The target is a restriction endonuclease type IV Mrr domain-containing protein from Halobaculum, or possibly one domain of it.

Target sequence: MRHPADRLAALPDGKFAAFAERLGGIWPEFEAAASPATPDGTVEVSLTRDRPEGPPERAVVSLRREPVTAADVDEFAAFADERDLTFAVLATVDEVDPDATRRARAGPVDVYDGVGLVSLARDADVTLPAADGDDREHE

Starting binder sequence: MKKLTEKQLDEIVKLIAELRKAMGEGPEAANKAFDKVVEQLKEALKDNPEAFEKAAKLLKESFDSGQFALLYPFLRMVYAL

Structure prediction before any mutation:
Amino acid sequence: MRHPADRLAALPDGKFAAFAERLGGIWPEFEAAASPATPDGTVEVSLTRDRPEGPPERAVVSLRREPVTAADVDEFAAFADERDLTFAVLATVDEVDPDATRRARAGPVDVYDGVGLVSLARDADVTLPAADGDDREHE
Amino acid sequence: MKKLTEKQLDEIVKLIAELRKAMGEGPEAANKAFDKVVEQLKEALKDNPEAFEKAAKLLKESFDSGQFALLYPFLRMVYAL
Repeated sequence: MRHPADRLAALPDGKFAAFAERLGGIWPEFEAAASPATPDGTVEVSLTRDRPEGPPERAVVSLRREPVTAADVDEFAAFADERDLTFAVLATVDEVDPDATRRARAGPVDVYDGVGLVSLARDADVTLPAADGDDREHE
Repeated sequence: MKKLTEKQLDEIVKLIAELRKAMGEGPEAANKAFDKVVEQLKEALKDNPEAFEKAAKLLKESFDSGQFALLYPFLRMVYAL
């Protein structure tokens, strides 16, 4: 028996990328485009919303398998600032260091660990992968 | 039935960005910036108090969690009238 976050972590790369692309649907006024997964399995979803006047509104969702450190948050925040992103989401199926959480609260980056990512998906009605095979006593 | 205008959205999004920055500067700066977002929401949603209450609740939850991701789509879908 495993938590839903463990099922996300266990997804093969294709389904992991498909899940990341579905997360882009949280913001339906944006057009989402998922990049190919990096060698470490990270998937980046670029979000663009055309406006009647002015430059398009941009945002990014990065979903990764590795834990998130404070340095990762700083790097992603700098990336967000450089591109004038309206918001930036750095999500992992693993853990987020407490220092990373604290650092994110001071900038444009939302961070989610695996548990928080499941909650975000549920709150936004994003389909989570199903349990495989067991008559399980829990989720 | 009318959603927030692009100008109203741009103003609110800018104030949210200022709030997020102020949250790293200390509780006095953060609370002041929070109040500015609330006042802008109140003006923008003055003709729909139920929508204002929902927006303010979500803003408070975002402020407490530091996670603002769901606030943005709410603001783009809410009706001002």

All structures and binding effects described here came from computer prediction, not from experiments.

## Variant 1: G24H

Replacing G24, in the binder's first helix, with histidine sharply reduced predicted binding. The glycine had only grazed target A106, whereas the histidine formed a hydrogen bond to that residue's backbone. Elsewhere, binder F63 lost its backbone hydrogen bond to target R105. A bulky ring may have been hard to accommodate here, even with a new bond to offer. The starting design remained the reference, the best design so far.

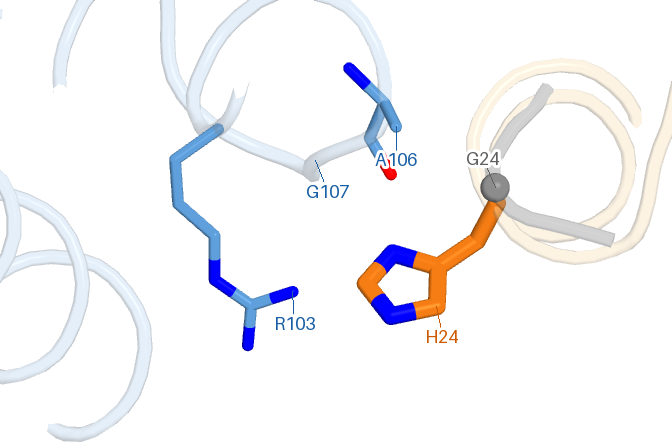
G24H near target R103, A106 and G107, with the old side chain in gray, the new one in orange and target residues in blue. The close-ups each come from a single predicted structure, whose polar contacts are dashed; the discussion ignores those that don't recur across predictions.

## Variant 2: A69G

A69G, in the binder's fourth helix, was predicted to be strongly deleterious. The alanine had made backbone hydrogen bonds to target W27 and D110. With glycine, the model could not place the binder reliably, so there were no new contacts to interpret. Glycine keeps the same backbone groups but is more flexible, which may have loosened this stretch of helix. A69 stayed.

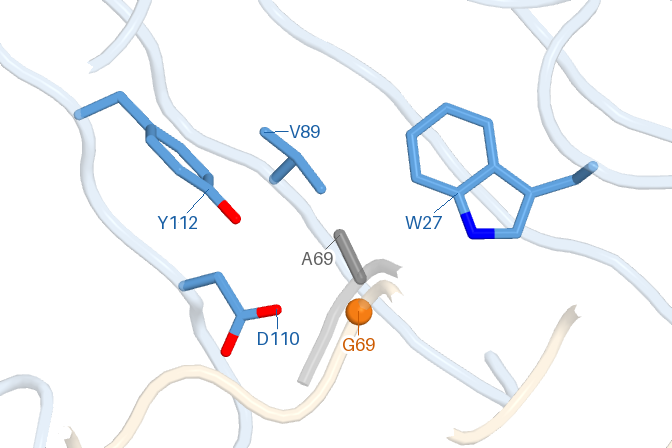
A69G with target W27, V89, D110 and Y112.

## Variant 3: F63W

With tryptophan in place of F63 in helix 3, the binder was predicted to bind much worse. Both residues reached the target through the same backbone hydrogen bond to R105, so the contacts did not explain the drop. The larger ring might have fitted poorly within the binder itself. The replacement was discarded.

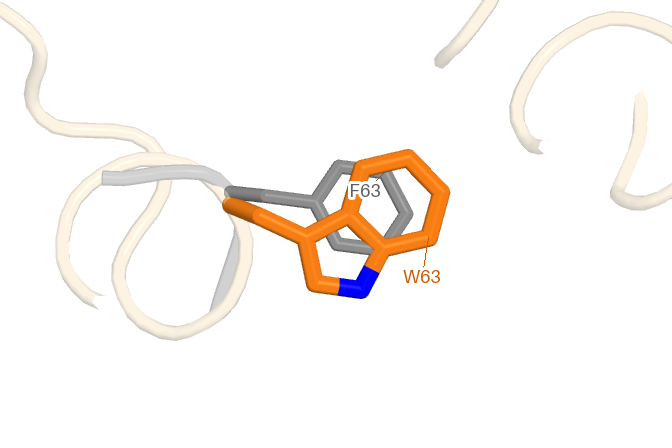
F63W on the binder, with no target residue close enough to be drawn.

## Variant 4: F68N

Predicted affinity was far lower after the helix 4 replacement F68N. The phenylalanine's backbone had been hydrogen-bonded to target D110. The asparagine bonded to the backbone of target V111 instead, and the whole pose shifted.

Binder F63, D64 and S65 lost their backbone hydrogen bonds to target R105, while binder G66 gained one. Binder K2 formed a salt bridge with target E29 but also approached the like-charged target R49. The aromatic ring may have helped hold this region in shape, something a small polar side chain would do poorly. F68 was retained.

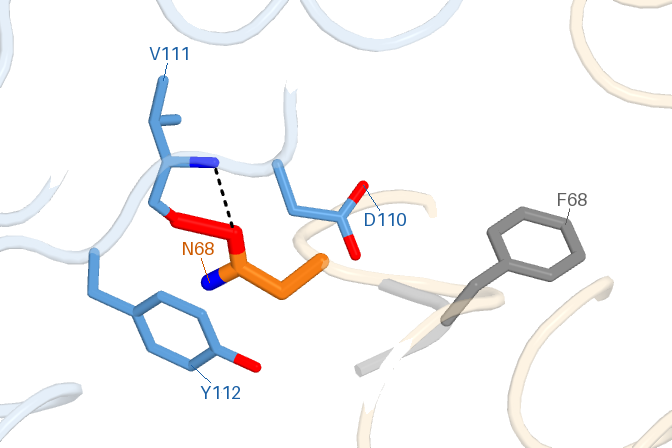
F68N with target D110, V111 and Y112, with the old binder laid onto the new pose.

## Variant 5: R76Y

Exchanging R76 in helix 4 for tyrosine improved predicted binding. The arginine had rested against target E29 and F30 and formed a salt bridge with E57, but it also sat near the target's positively charged R49. The tyrosine lay against target P28, F30, R49 and E57 and hydrogen-bonded to E57. It probably suited this mixed patch because it removed the repulsion while offering both a flat ring and a polar tip.

Binder D10 also gained a salt bridge with target R49, binder A69 met target Y112, and binder Y79 met target E29, although binder Y72 lost touch with target T86. This variant became the reference.

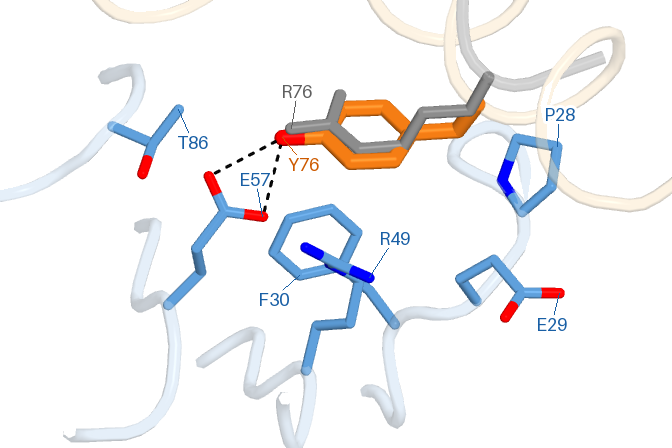
R76Y among target P28, E29, F30, R49, E57 and T86.

## Variant 6: A69K

Lysine at binder position 69 lowered predicted affinity. It kept the alanine's contact with target Y112, reached L120 and formed a salt bridge with D123. However, the backbone hydrogen bonds to target W27 and D110 disappeared, and binder L70 lost its contact with target L120.

Taken with the glycine result, this suggested that the position needs a small residue that supports the helix and lets its backbone approach the target closely. A69K was not kept.

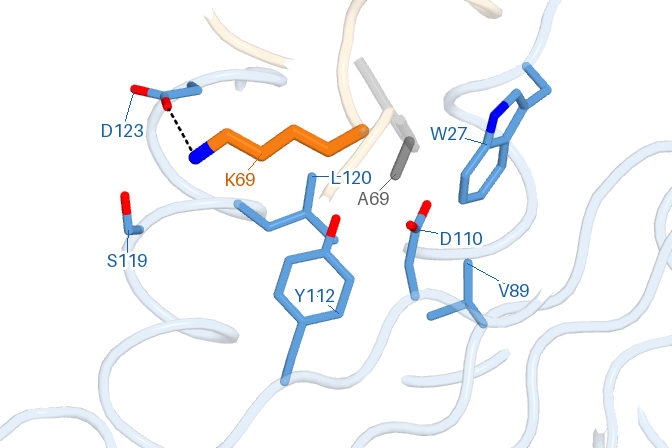
A69K with target W27, V89, D110, Y112, S119, L120 and D123.

## Variant 7: Q67R

Q67R, in the binder loop leading into helix 4, left predicted binding essentially unchanged. The glutamine had hydrogen-bonded to the backbone of target V111 and leaned on Y112. The arginine gave up that bond and lay against target D110 and Y112, without forming a salt bridge to the aspartate. The hydrogen bond therefore seemed replaceable. The reference kept Q67.

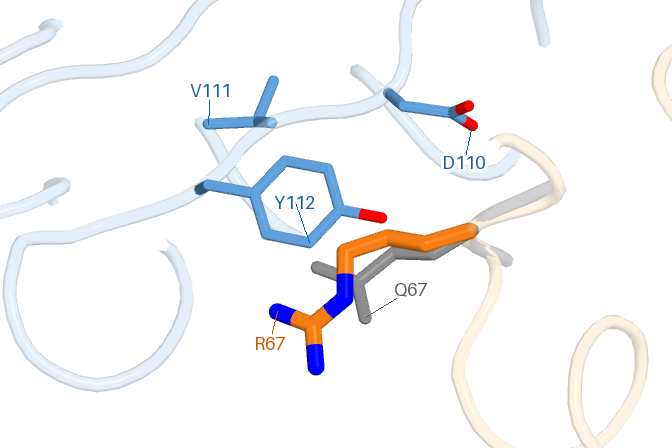
Q67R beside target D110, V111 and Y112.

## Variant 8: Y76L

The variant carrying Y76L was predicted to bind worse. Leucine preserved the tyrosine's contacts with target P28, F30 and R49 and added W27, but it had no hydroxyl to bond with E57. Binder D10 lost its salt bridge to target R49 and lay near the like-charged target E57. Binder A69 gained contact with target L120 but lost its backbone bond to W27.

Avoiding a positive charge was apparently only part of tyrosine's advantage, with its ring, its hydroxyl or both supplying the rest. Y76 remained.

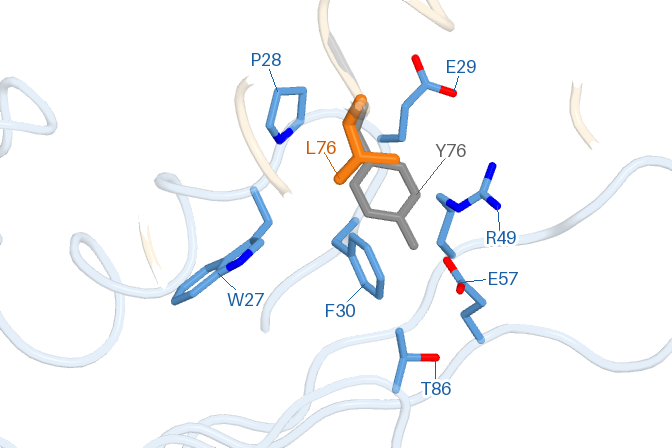
Y76L among target W27, P28, E29, F30, R49, E57 and T86.

## Variant 9: D64E

Lengthening D64 in helix 3 to glutamate was predicted to be neutral. The aspartate had made a backbone hydrogen bond to target R105, whereas the glutamate only brushed that residue. Neither formed a salt bridge with it, and this particular backbone bond appeared to matter little. The reference did not change.

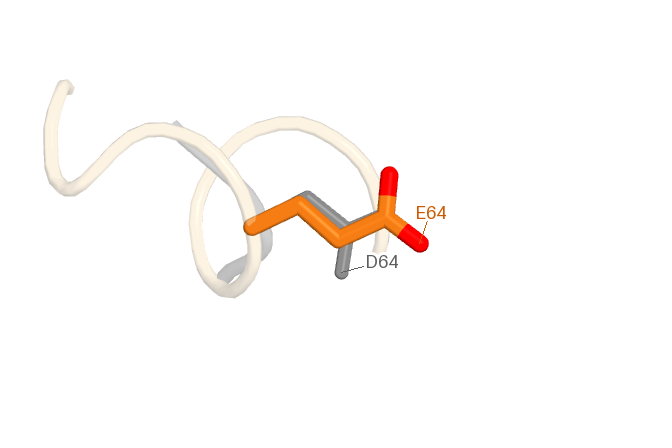
D64E on the binder, with no target residue near enough to be shown.

## Variant 10: P73A

Replacing P73 in helix 4 with alanine was predicted to be beneficial. The proline had sat against target W27, while the alanine touched target I26. Binder A69 traded its contact with target Y112 for one with W27.

Proline lacks the backbone NH used in helical hydrogen bonding, and its ring restricts the local geometry. Removing it may have let the helix settle more comfortably against the target. This variant, now carrying both R76Y and P73A, became the reference.

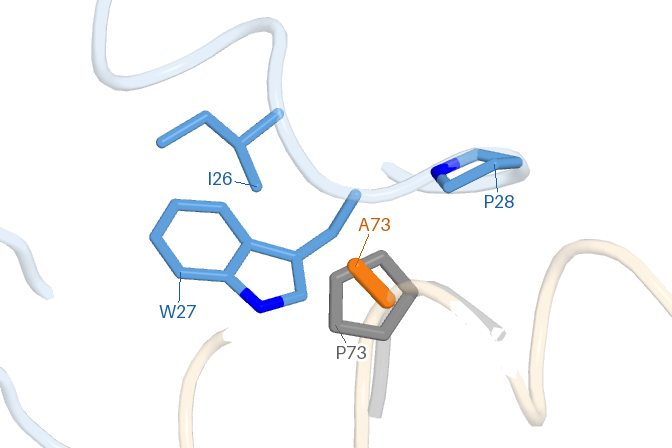
P73A next to target I26, W27 and P28.

## Variant 11: D10E

Predicted affinity stayed about level with D10E in helix 1. Both acidic residues formed a salt bridge with target R51. The glutamate also avoided the aspartate's proximity to the negatively charged target E57, but that brought no clear benefit. Either side-chain length seemed adequate for reaching the arginine, and D10 was retained.

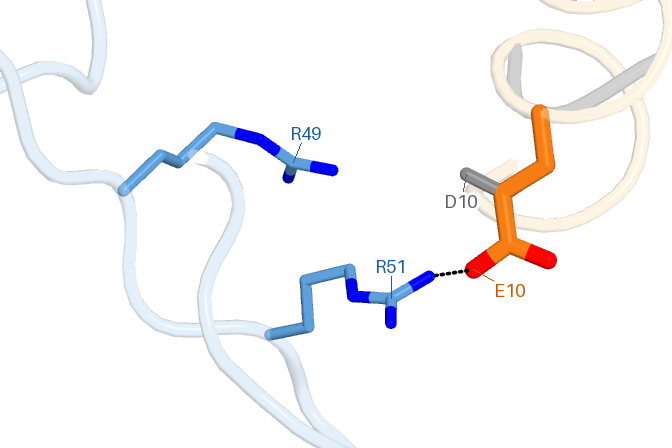
D10E with target R49 and R51.

## Variant 12: M77F

The helix 4 replacement M77F made no real difference to predicted binding. Methionine had only marginal contact with target P28, and so did phenylalanine. At this apparent edge of the interface, a larger hydrophobic group found no additional surface to cover. It was not carried forward.

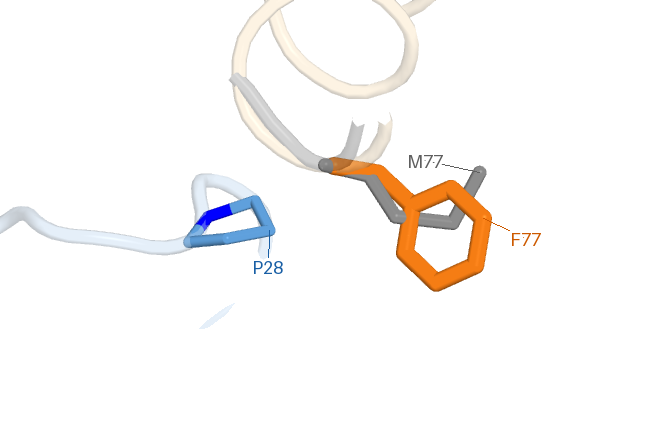
M77F near target P28.

## Variant 13: A73G

Trimming binder A73 to glycine was neutral in the prediction. The alanine's contact with target I26 gave way to faint contacts with I26, W27 and P28, while binder A69 picked up target L120. Since the methyl group was dispensable, the earlier gain probably owed more to removing proline than to alanine's own packing. The reference kept A73.

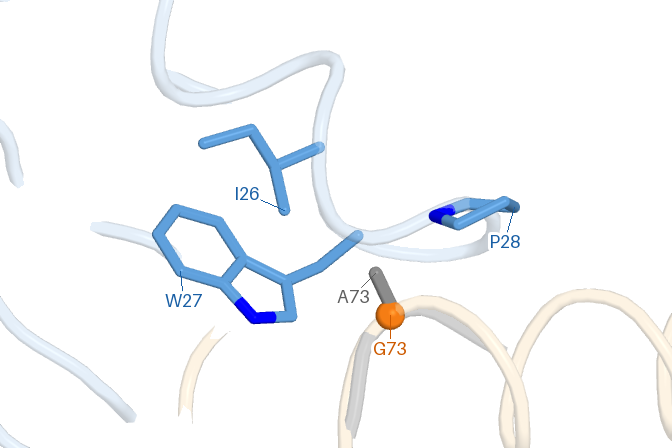
A73G with target I26, W27 and P28.

## Variant 14: L70K

With L70K in helix 4, the binder was predicted to bind about as well as the reference. Leucine had nestled against target L120, D123 and A124. Lysine lost A124, kept the other contacts and added a salt bridge with D123. Its long hydrocarbon stem could plausibly stand in for much of the leucine, with the charged tip offsetting any lost packing. L70 stayed.

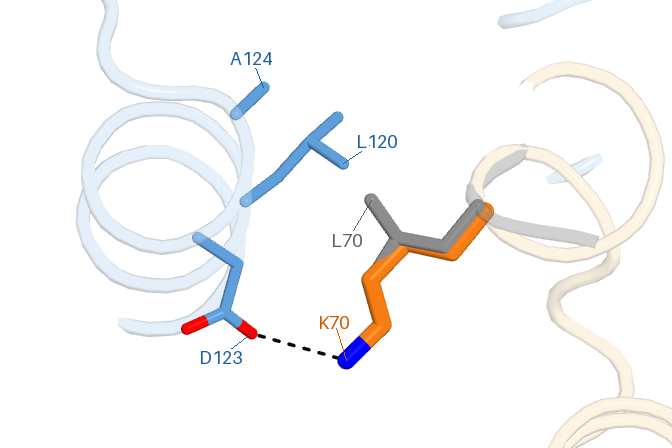
L70K against target L120, D123 and A124.

## Variant 15: A80S

Serine in place of A80, near the end of helix 4, left predicted affinity much the same. Both small residues touched target E29, and the added hydroxyl made no hydrogen bond to it. The position seemed indifferent to this modest rise in polarity, and the alanine was kept.

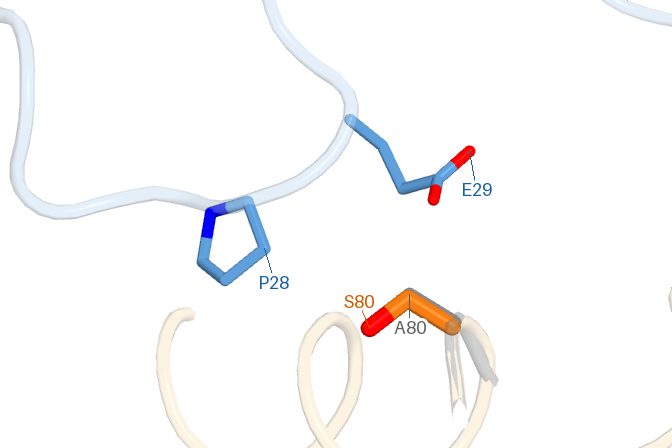
A80S beside target P28 and E29.

## Variant 16: A73R

Arginine at binder position 73 did not appreciably change predicted binding. Where alanine had touched target I26, arginine lay along both I26 and A124 and hydrogen-bonded to their backbones. Binder M77 gained contact with target P28, but binder A69 packed less closely with target W27, as did binder Y76 with target E57.

These gains and losses may have cancelled. With glycine, alanine and arginine performing alike, side-chain size seemed unimportant here once proline was gone. A73 remained.

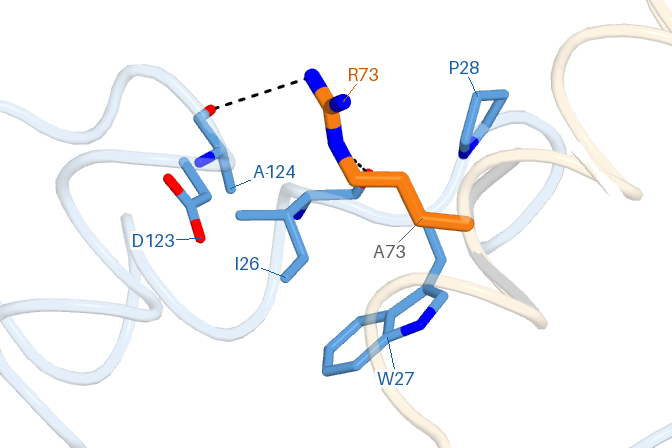
A73R with target I26, W27, P28, D123 and A124.

## Variant 17: Q67A

Shortening the binder's loop residue Q67 to alanine was predicted to be neutral. As with arginine, the hydrogen bond to the target V111 backbone vanished, and the new residue rested against target D110 and Y112. That such different side chains served equally well suggested that the position depended little on glutamine's chemistry. The replacement was not adopted.

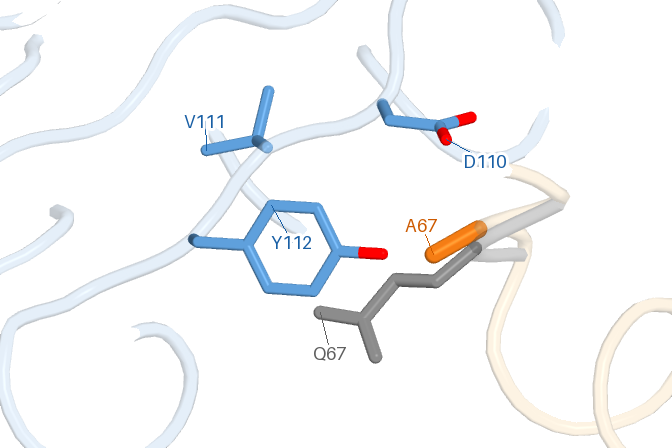
Q67A beside target D110, V111 and Y112.

## Variant 18: D64H

Predicted binding was effectively unchanged by D64H in helix 3. Histidine made the same backbone hydrogen bond to target R105 as aspartate had. Together with the glutamate result, this suggested that neither a negative charge nor a particular shape was required here. The reference stood.

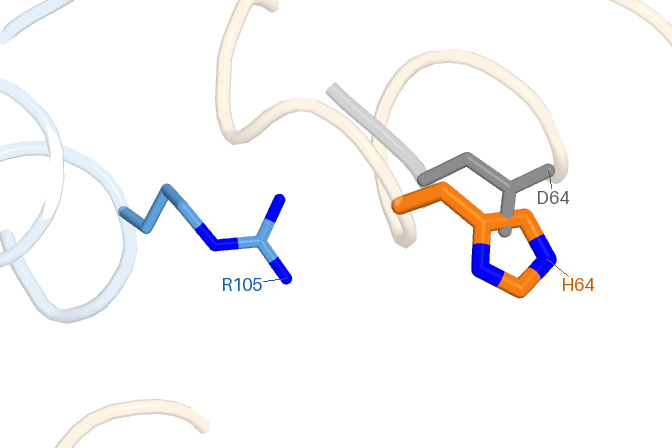
D64H near target R105.

## What the target wants from a binder

The best design carried R76Y and P73A. It had a confidently modelled interface and was predicted to bind far better than the starting design.

Final binder sequence: MKKLTEKQLDEIVKLIAELRKAMGEGPEAANKAFDKVVEQLKEALKDNPEAFEKAAKLLKESFDSGQFALLYAFLYMVYAL

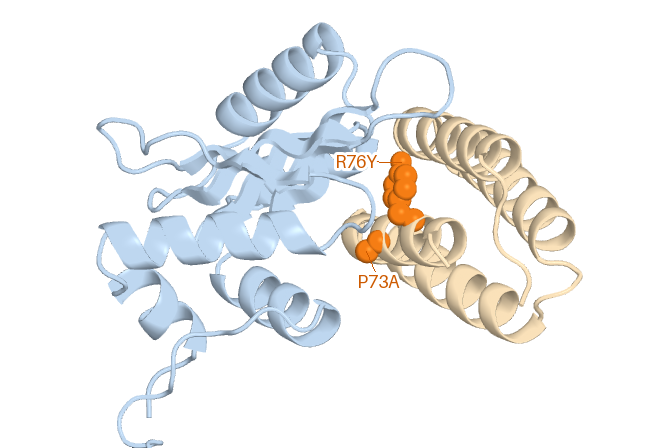
The final complex, with the target in pale blue, the binder in pale orange and the side chains that differ from the start as orange spheres.

The predictions favored an interface built around binder helix 4. At binder position 76, tyrosine was preferred to arginine and leucine, probably because an uncharged ring with a hydroxyl could cover target P28, F30 and R49 while bonding to E57. At binder position 73, they favored avoiding proline, with small and large alternatives both accepted.

The beginning of that helix was less forgiving. The predictions favored keeping binder F68 aromatic and binder A69 as alanine, with their backbones bonded to target D110 and, for A69, W27. Asparagine at 68 and glycine or lysine at 69 were choices to avoid, as were histidine at binder position 24 and tryptophan at 63.

In helix 1, either acidic residue at binder position 10 could pair with target R51. Binder E6 and R20 formed salt bridges with target R49 and D110, respectively, and binder Y72 and Y79 touched target F87 and E29, but these positions were never varied. Binder positions 64, 67, 70, 77 and 80 tolerated the replacements tried. Overall, the predictions favored a close, undisturbed fit of helix 4, and an extra hydrogen bond or salt bridge was no guarantee of higher predicted affinity.